The binder covers a mixed surface on a rhodanese-like domain-containing protein from Dasania marina. Target residues Tyr49, Leu58, Ala84, Leu87, Ala88 and Leu92 form a largely nonpolar patch, with Ser82, Glu91 and the target's N-terminal loop alongside.

Target sequence: MKYPHVVSSVTPVQAKTLINSHDYSYLDVRTREEFSEGNVGGSVNIPLYFSIAIEEQLNNDFIADVAGVFERDSLIVVACKSGARSLAACELMLNAGFSGVVNMRGGFFGLRCDKTGAVIDKGWLDYYL

Starting minibinder: QSPEENLRIEKGSPQYYMALILFQIFLAREEGETVDITPENITKGIKARNPSLSEEEIRRVVEEYFRENPERVEKYRRPGR

The binder lays its first helix across this patch. Residues below belong to the binder unless marked as the target's. None of these binders has been made or assayed; their structures and binding effects are computed.

What happens to binding with E31D/T34G, in helix 1 and the following loop?

Prediction: Predicted binding is essentially unchanged, and the starting design remains the parent sequence. Glu31 only grazes target Asp114, and Asp31 keeps a negative charge near that acid. Gly34 gives up a marginal contact with target Lys115, so there is probably little to lose at either position.

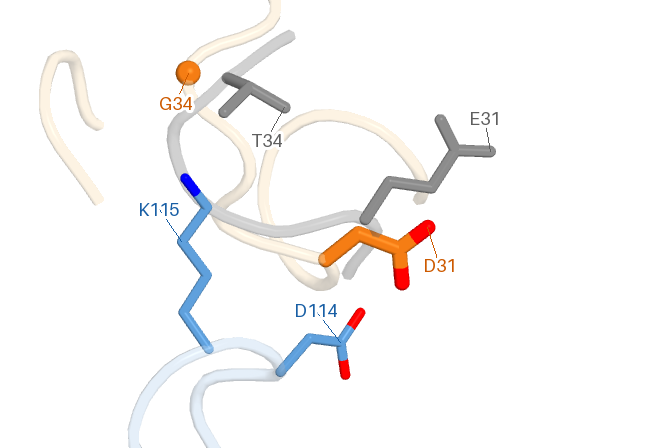
E31D/T34G, with old side chains in gray, new ones in orange, and target Asp114 and Lys115 in blue. Throughout, dashed lines are the polar contacts of just the one model drawn; the text goes by what most predictions agree on, which may be fewer bonds.

How does the mutant M18R/E30W/N50D/R72Y fare?

Prediction: Predicted affinity falls, and the binder cannot be placed reliably. In the parent sequence, Met18 rests against target Tyr3 and Leu92, Glu30 hydrogen-bonds to target Ser82, and Arg72 forms a salt bridge with target Glu91. Putting charge on a nonpolar contact or replacing either polar partner with a ring could account for the loss.

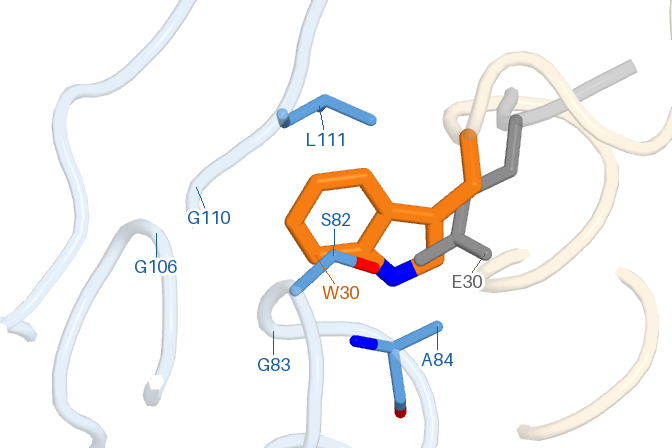
E30W, overlaid on the parent's pose, near target Ser82, Ala84 and Leu111.

What is the effect of P3K/F26W/S52D?

Prediction: This set is expected to reduce affinity, and its binding geometry is uncertain. Pro3 and Ser52 hardly reach the target, whereas Phe26 sits against target Ala84 and Leu87. Tryptophan may be too large there, though its effect is not isolated.

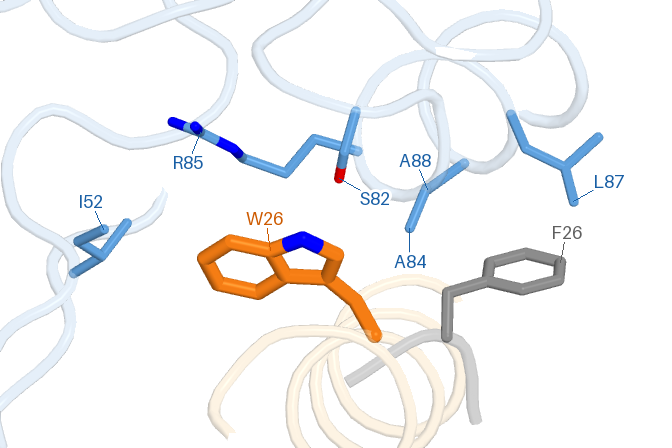
F26W beside target Ala84, Leu87 and Ala88.

Does I9L/M18L/F23L/N50K help or hurt?

Prediction: The calculation disfavors it and finds no dependable arrangement. Ile9 and Met18 originally touch target Leu92, while Phe23 lies against target Tyr49 and Arg85. Leucine keeps all three nonpolar, so shape may matter, or the cost may come from Lys50 in the loop near target Glu56.

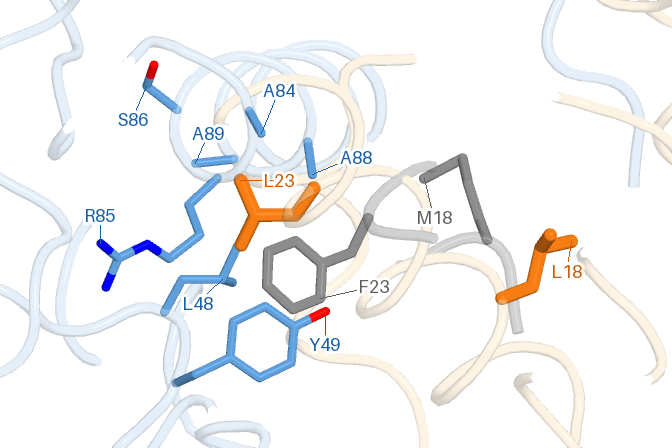
F23L/M18L, overlaid on the parent's pose, with target Tyr49, Arg85 and Ala88.

How does L7F/Y16M/F23Y/G32F compare with the parent sequence?

Prediction: Predicted affinity holds about level, and the mutations are not kept. Leu7 touches target Ala64, and Phe7 also reaches target Ile63, Ala67 and Arg72. Met16 retains the contact with target Leu58, and Tyr23 keeps a ring on target Tyr49 and Arg85. Losses elsewhere, including Ala19 against target Leu58, may offset the extra packing.

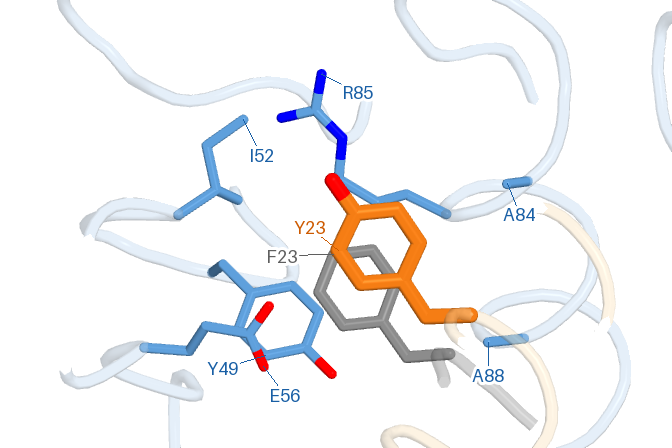
F23Y among target Tyr49, Glu56, Ala84 and Arg85.

What follows from I9V/R29Y, in the opening loop and helix 1?

Prediction: Predicted binding is reduced, with no well-defined complex. Ile9 nestles against target Asn60 and Leu92, while Arg29 merely brushes target Leu87. The shorter valine may leave its site underfilled, although Tyr29 could also contribute.

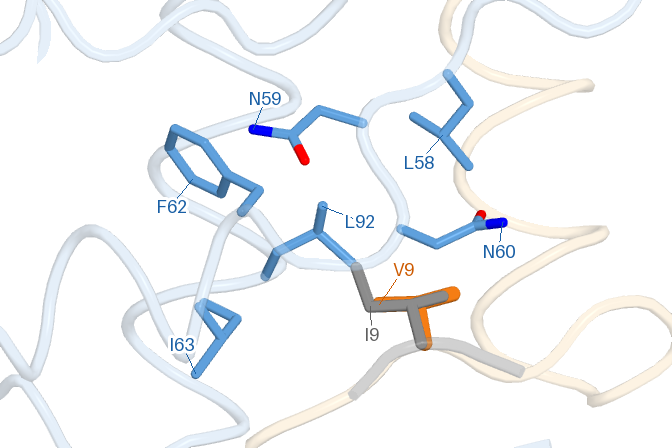
I9V near target Asn60, Phe62, Ile63 and Leu92.

Where does L7F/R8L/M18R/P51E leave the binder?

Prediction: Its predicted affinity falls, and its position is unresolved. Arg8 originally touches target Asn60, and Pro51 has no lasting contact. Since L7F also appears in a neutral mutant, a likelier suspect is M18R, which puts a charge where methionine meets target Tyr3 and Leu92.

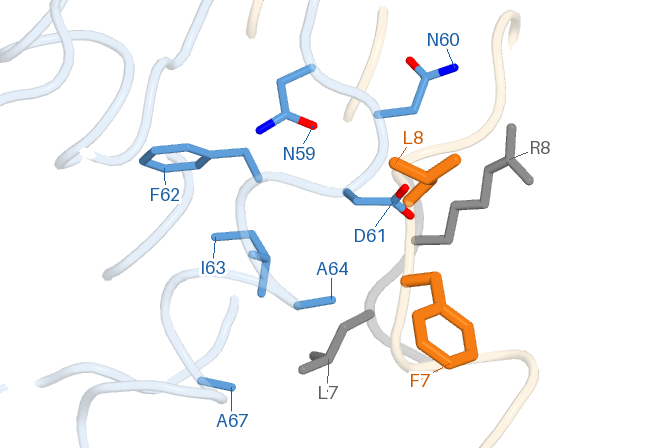
L7F/R8L, overlaid on the parent's pose, by target Asn60, Asp61, Ile63 and Ala64.

What does I9F/Q24Y/E31R/Y65W do?

Prediction: It is expected to enhance affinity greatly and becomes the parent sequence. Phe9 keeps isoleucine's backbone hydrogen bond with target Asn60 and its contact with target Leu92, then extends to target Leu58, Phe62 and Ile63. Filling this nonpolar site plausibly helps, but the mutations are not separated. Arg31 removes a negative charge near target Asp114, Tyr24 makes no steady contact, and Trp65 loses tyrosine's contact with target Tyr3.

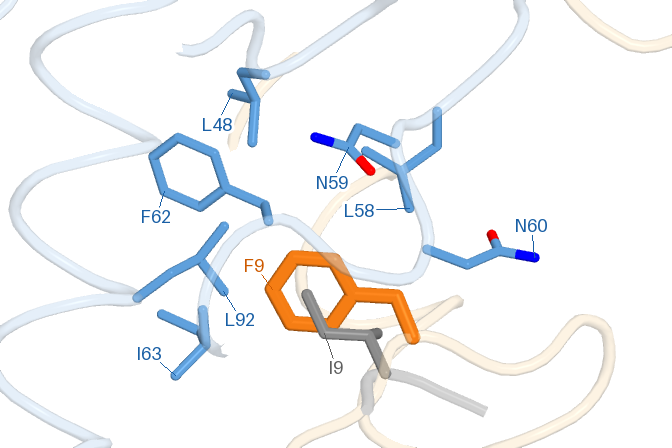
I9F among target Leu58, Asn60, Phe62, Ile63 and Leu92.

How does binding respond to F26H/G80R, in helix 1 and the tail?

Prediction: Predicted affinity rises, and both mutations are carried forward. Like phenylalanine, His26 lies against target Ala84, Leu87 and Ala88, but its polar ring also hydrogen-bonds to target Glu91. Arg80 forms a salt bridge with target Asp121, where glycine has no stable partner. Either interaction could explain the gain, which comes despite Glu30 losing a hydrogen bond to target Gly83.

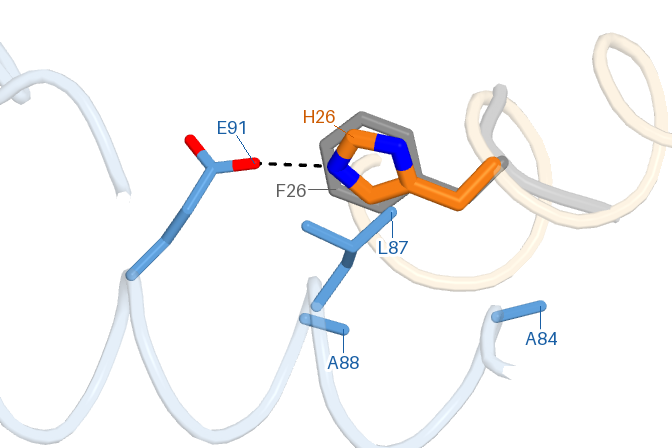
F26H with target Ala84, Leu87, Ala88 and Glu91.

What comes of the loop mutations P3M/L7I/T34E/N50R?

Prediction: Predicted binding is sharply reduced, and no trustworthy pose emerges. In the current parent sequence, Asn50 hydrogen-bonds to both the backbone and side chain of target Glu56. Arginine offers a complementary charge but may be too long to reproduce that geometry. Changing Leu7, which touches target Ile63, may add to the cost.

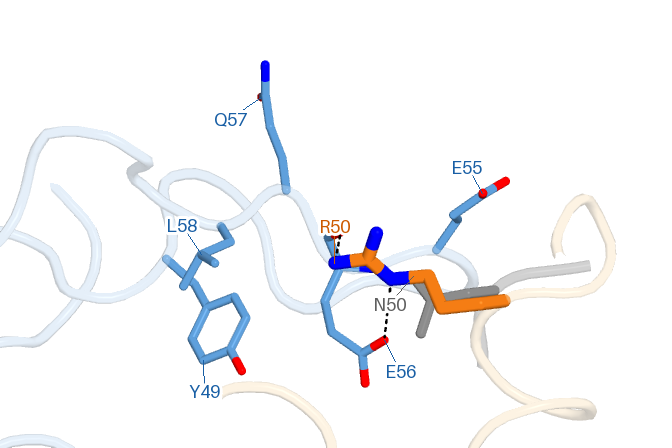
N50R near target Glu55, Glu56 and Gln57.

How does the calculation treat L20R/R49I/N50R/R72K?

Prediction: The mutant is strongly disfavored and cannot be positioned with confidence. Leu20 originally meets target Tyr49, while Arg49 and Asn50 hold target Glu56; isoleucine cannot replace the Arg49 salt bridge. Arg72 links target Glu91 with the backbone of target Tyr3 and His5, a network that lysine's single amino group would probably struggle to maintain.

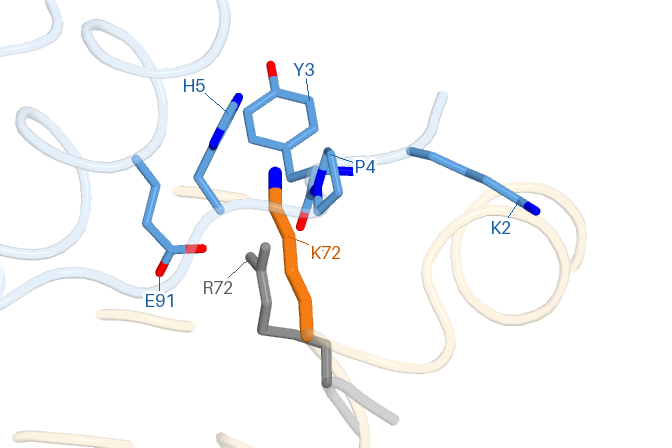
R72K, overlaid on the parent's pose, with target Tyr3, His5 and Glu91.

What is the outcome of H26Y/A48R, in helices 1 and 2?

Prediction: Predicted affinity falls steeply. The local contacts do not explain this: Tyr26 keeps histidine's packing and its hydrogen bond to target Glu91, and residue 48 still only skims target Ile54. Elsewhere, Asn69 and Arg72 lose hydrogen bonds to the backbone of target Tyr3 and His5, respectively, perhaps reflecting a small shift of the binder.

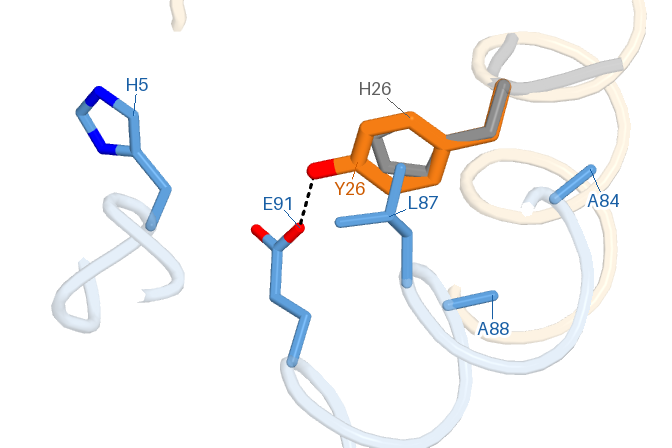
H26Y beside target His5, Leu87 and Glu91.

Which way does Q1L/A48I/R80L move binding?

Prediction: It is expected to reduce affinity substantially. Residues 1 and 48 have little or no target contact before or after, but Leu80 forfeits the salt bridge with target Asp121. That is a plausible cause, alongside the loss of the hydrogen bond from Asn50 to the backbone of target Glu56.

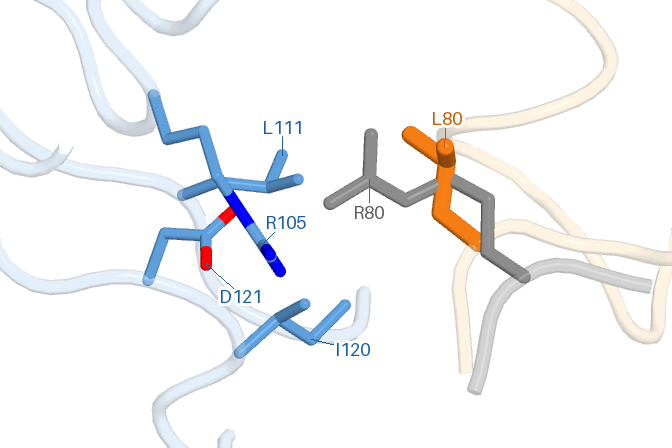
R80L near target Arg105, Ile120 and Asp121.

What happens when helix 1 carries Q15E/R31E?

Prediction: Predicted binding is much reduced. Glu15 loses glutamine's contact with target Met1, and Glu31 returns a negative charge to the vicinity of target Asp114. Repulsion may contribute, though Asn50 also loses part of its hold on target Glu56.

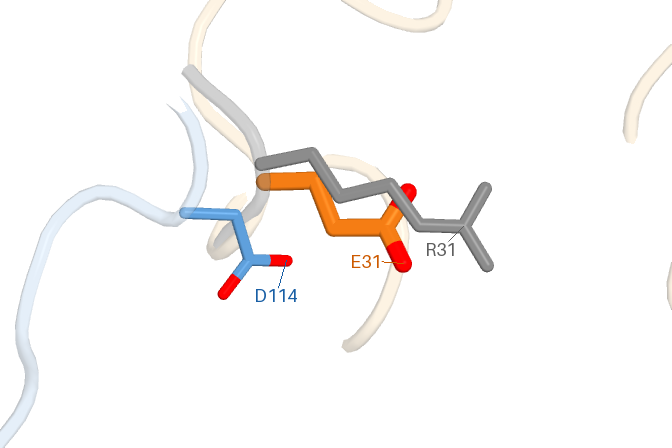
R31E next to target Asp114.

How does A19V/H26I/K75M perform?

Prediction: The calculation heavily disfavors it, leaving the complex poorly defined. Isoleucine cannot make the His26 hydrogen bond to target Glu91, and branched valine may fit awkwardly where Ala19 meets target Leu58 and Leu92. Lys75, which scarcely reaches target Val6, seems a less likely cause.

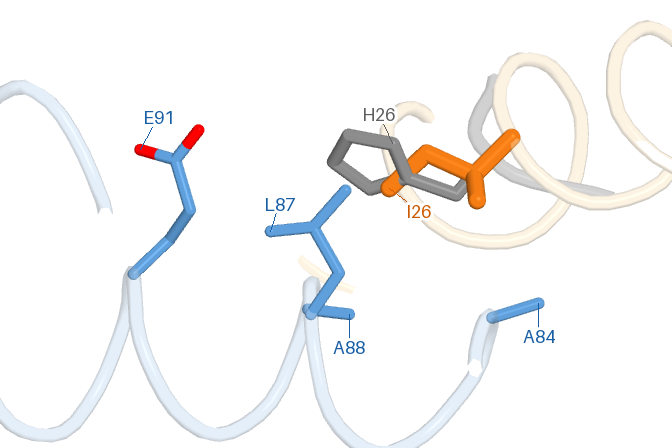
H26I with target Ala84, Leu87, Ala88 and Glu91.

What should be expected of F23Q/N50V/K75R?

Prediction: Predicted affinity falls markedly, and the placement is unreliable. In the parent sequence, Phe23 spans target Tyr49, Ile52, Glu56, Ala84 and Arg85, a surface that glutamine is unlikely to cover as well. Valine also lacks the amide that Asn50 offers to target Glu56.

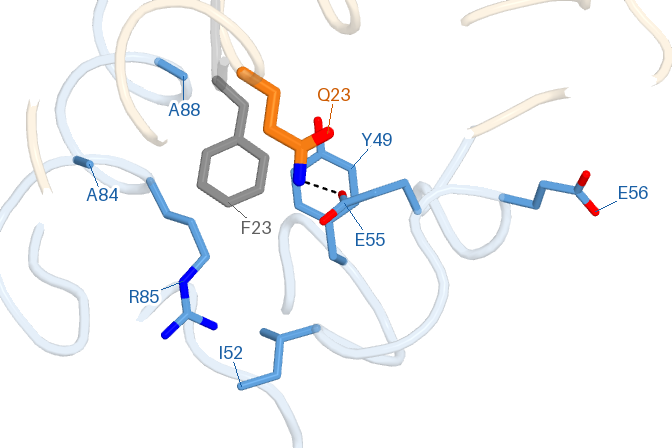
F23Q among target Tyr49, Ile52, Glu56 and Arg85.

What effect does A19P/L20H/L27D have in helix 1?

Prediction: Predicted binding is improved, and this mutant becomes the parent sequence. His20 preserves leucine's packing against target Tyr49 and adds hydrogen bonds to target Tyr49 and Glu56, a plausible but unisolated source of the gain. Although proline often disrupts helices, Pro19 keeps alanine's contacts with target Leu58 and Leu92. Asp27 largely gives up leucine's contact with target Ala84, while Glu30 regains its bond to the backbone of target Gly83.

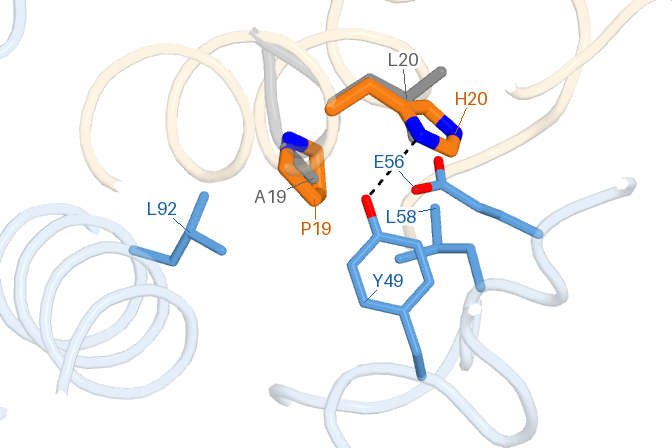
A19P/L20H beside target Tyr49, Glu56, Leu58 and Leu92.

The best design overall carries I9F/A19P/L20H/Q24Y/F26H/L27D/E31R/Y65W/G80R and is predicted to bind far better than the starting design.

Final sequence: QSPEENLRFEKGSPQYYMPHILFYIHDARERGETVDITPENITKGIKARNPSLSEEEIRRVVEEWFRENPERVEKYRRPRR

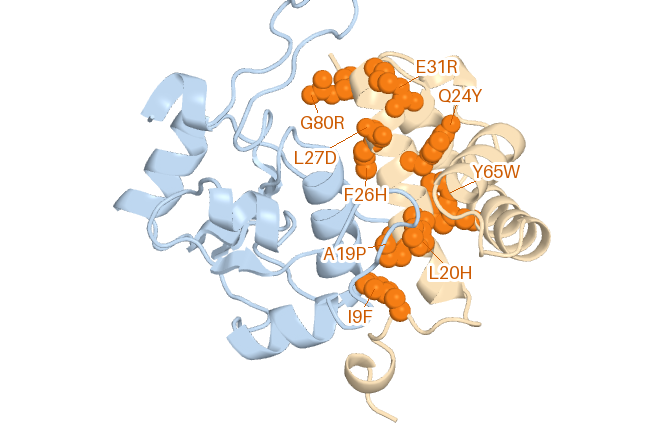
The final complex, with the target in pale blue, the binder in pale orange, and side chains that differ from the start as orange spheres.

Against this target, the predictions favor a nonpolar center bordered by well-fitted polar contacts. Because every mutant combines mutations, preferences at single positions remain inferences. In the center, they favor phenylalanine at 9 against target Leu58, Phe62, Ile63 and Leu92, an aromatic ring at 23 against target Tyr49 and Arg85, and nonpolar side chains at 18, 19 and 22.

Around it, they favor partners for the target's acids: His20, Arg49 and Asn50 for target Glu56, His26 and Arg72 for target Glu91, and Arg80 for target Asp121. Glu30 supplies hydrogen bonds around target Ser82, and Asn69 and Arg72 hold the target's N-terminal backbone.

The predictions disfavor mutants with smaller aliphatic residues at 9, arginine at 18, no ring at 23, larger rings or isoleucine at 26, or a return to glutamate at 31. Every mutant replacing Asn50 or Arg72 is also disfavored, even when the new charge suits the target, which suggests that these sites need the proper reach and hydrogen-bond geometry.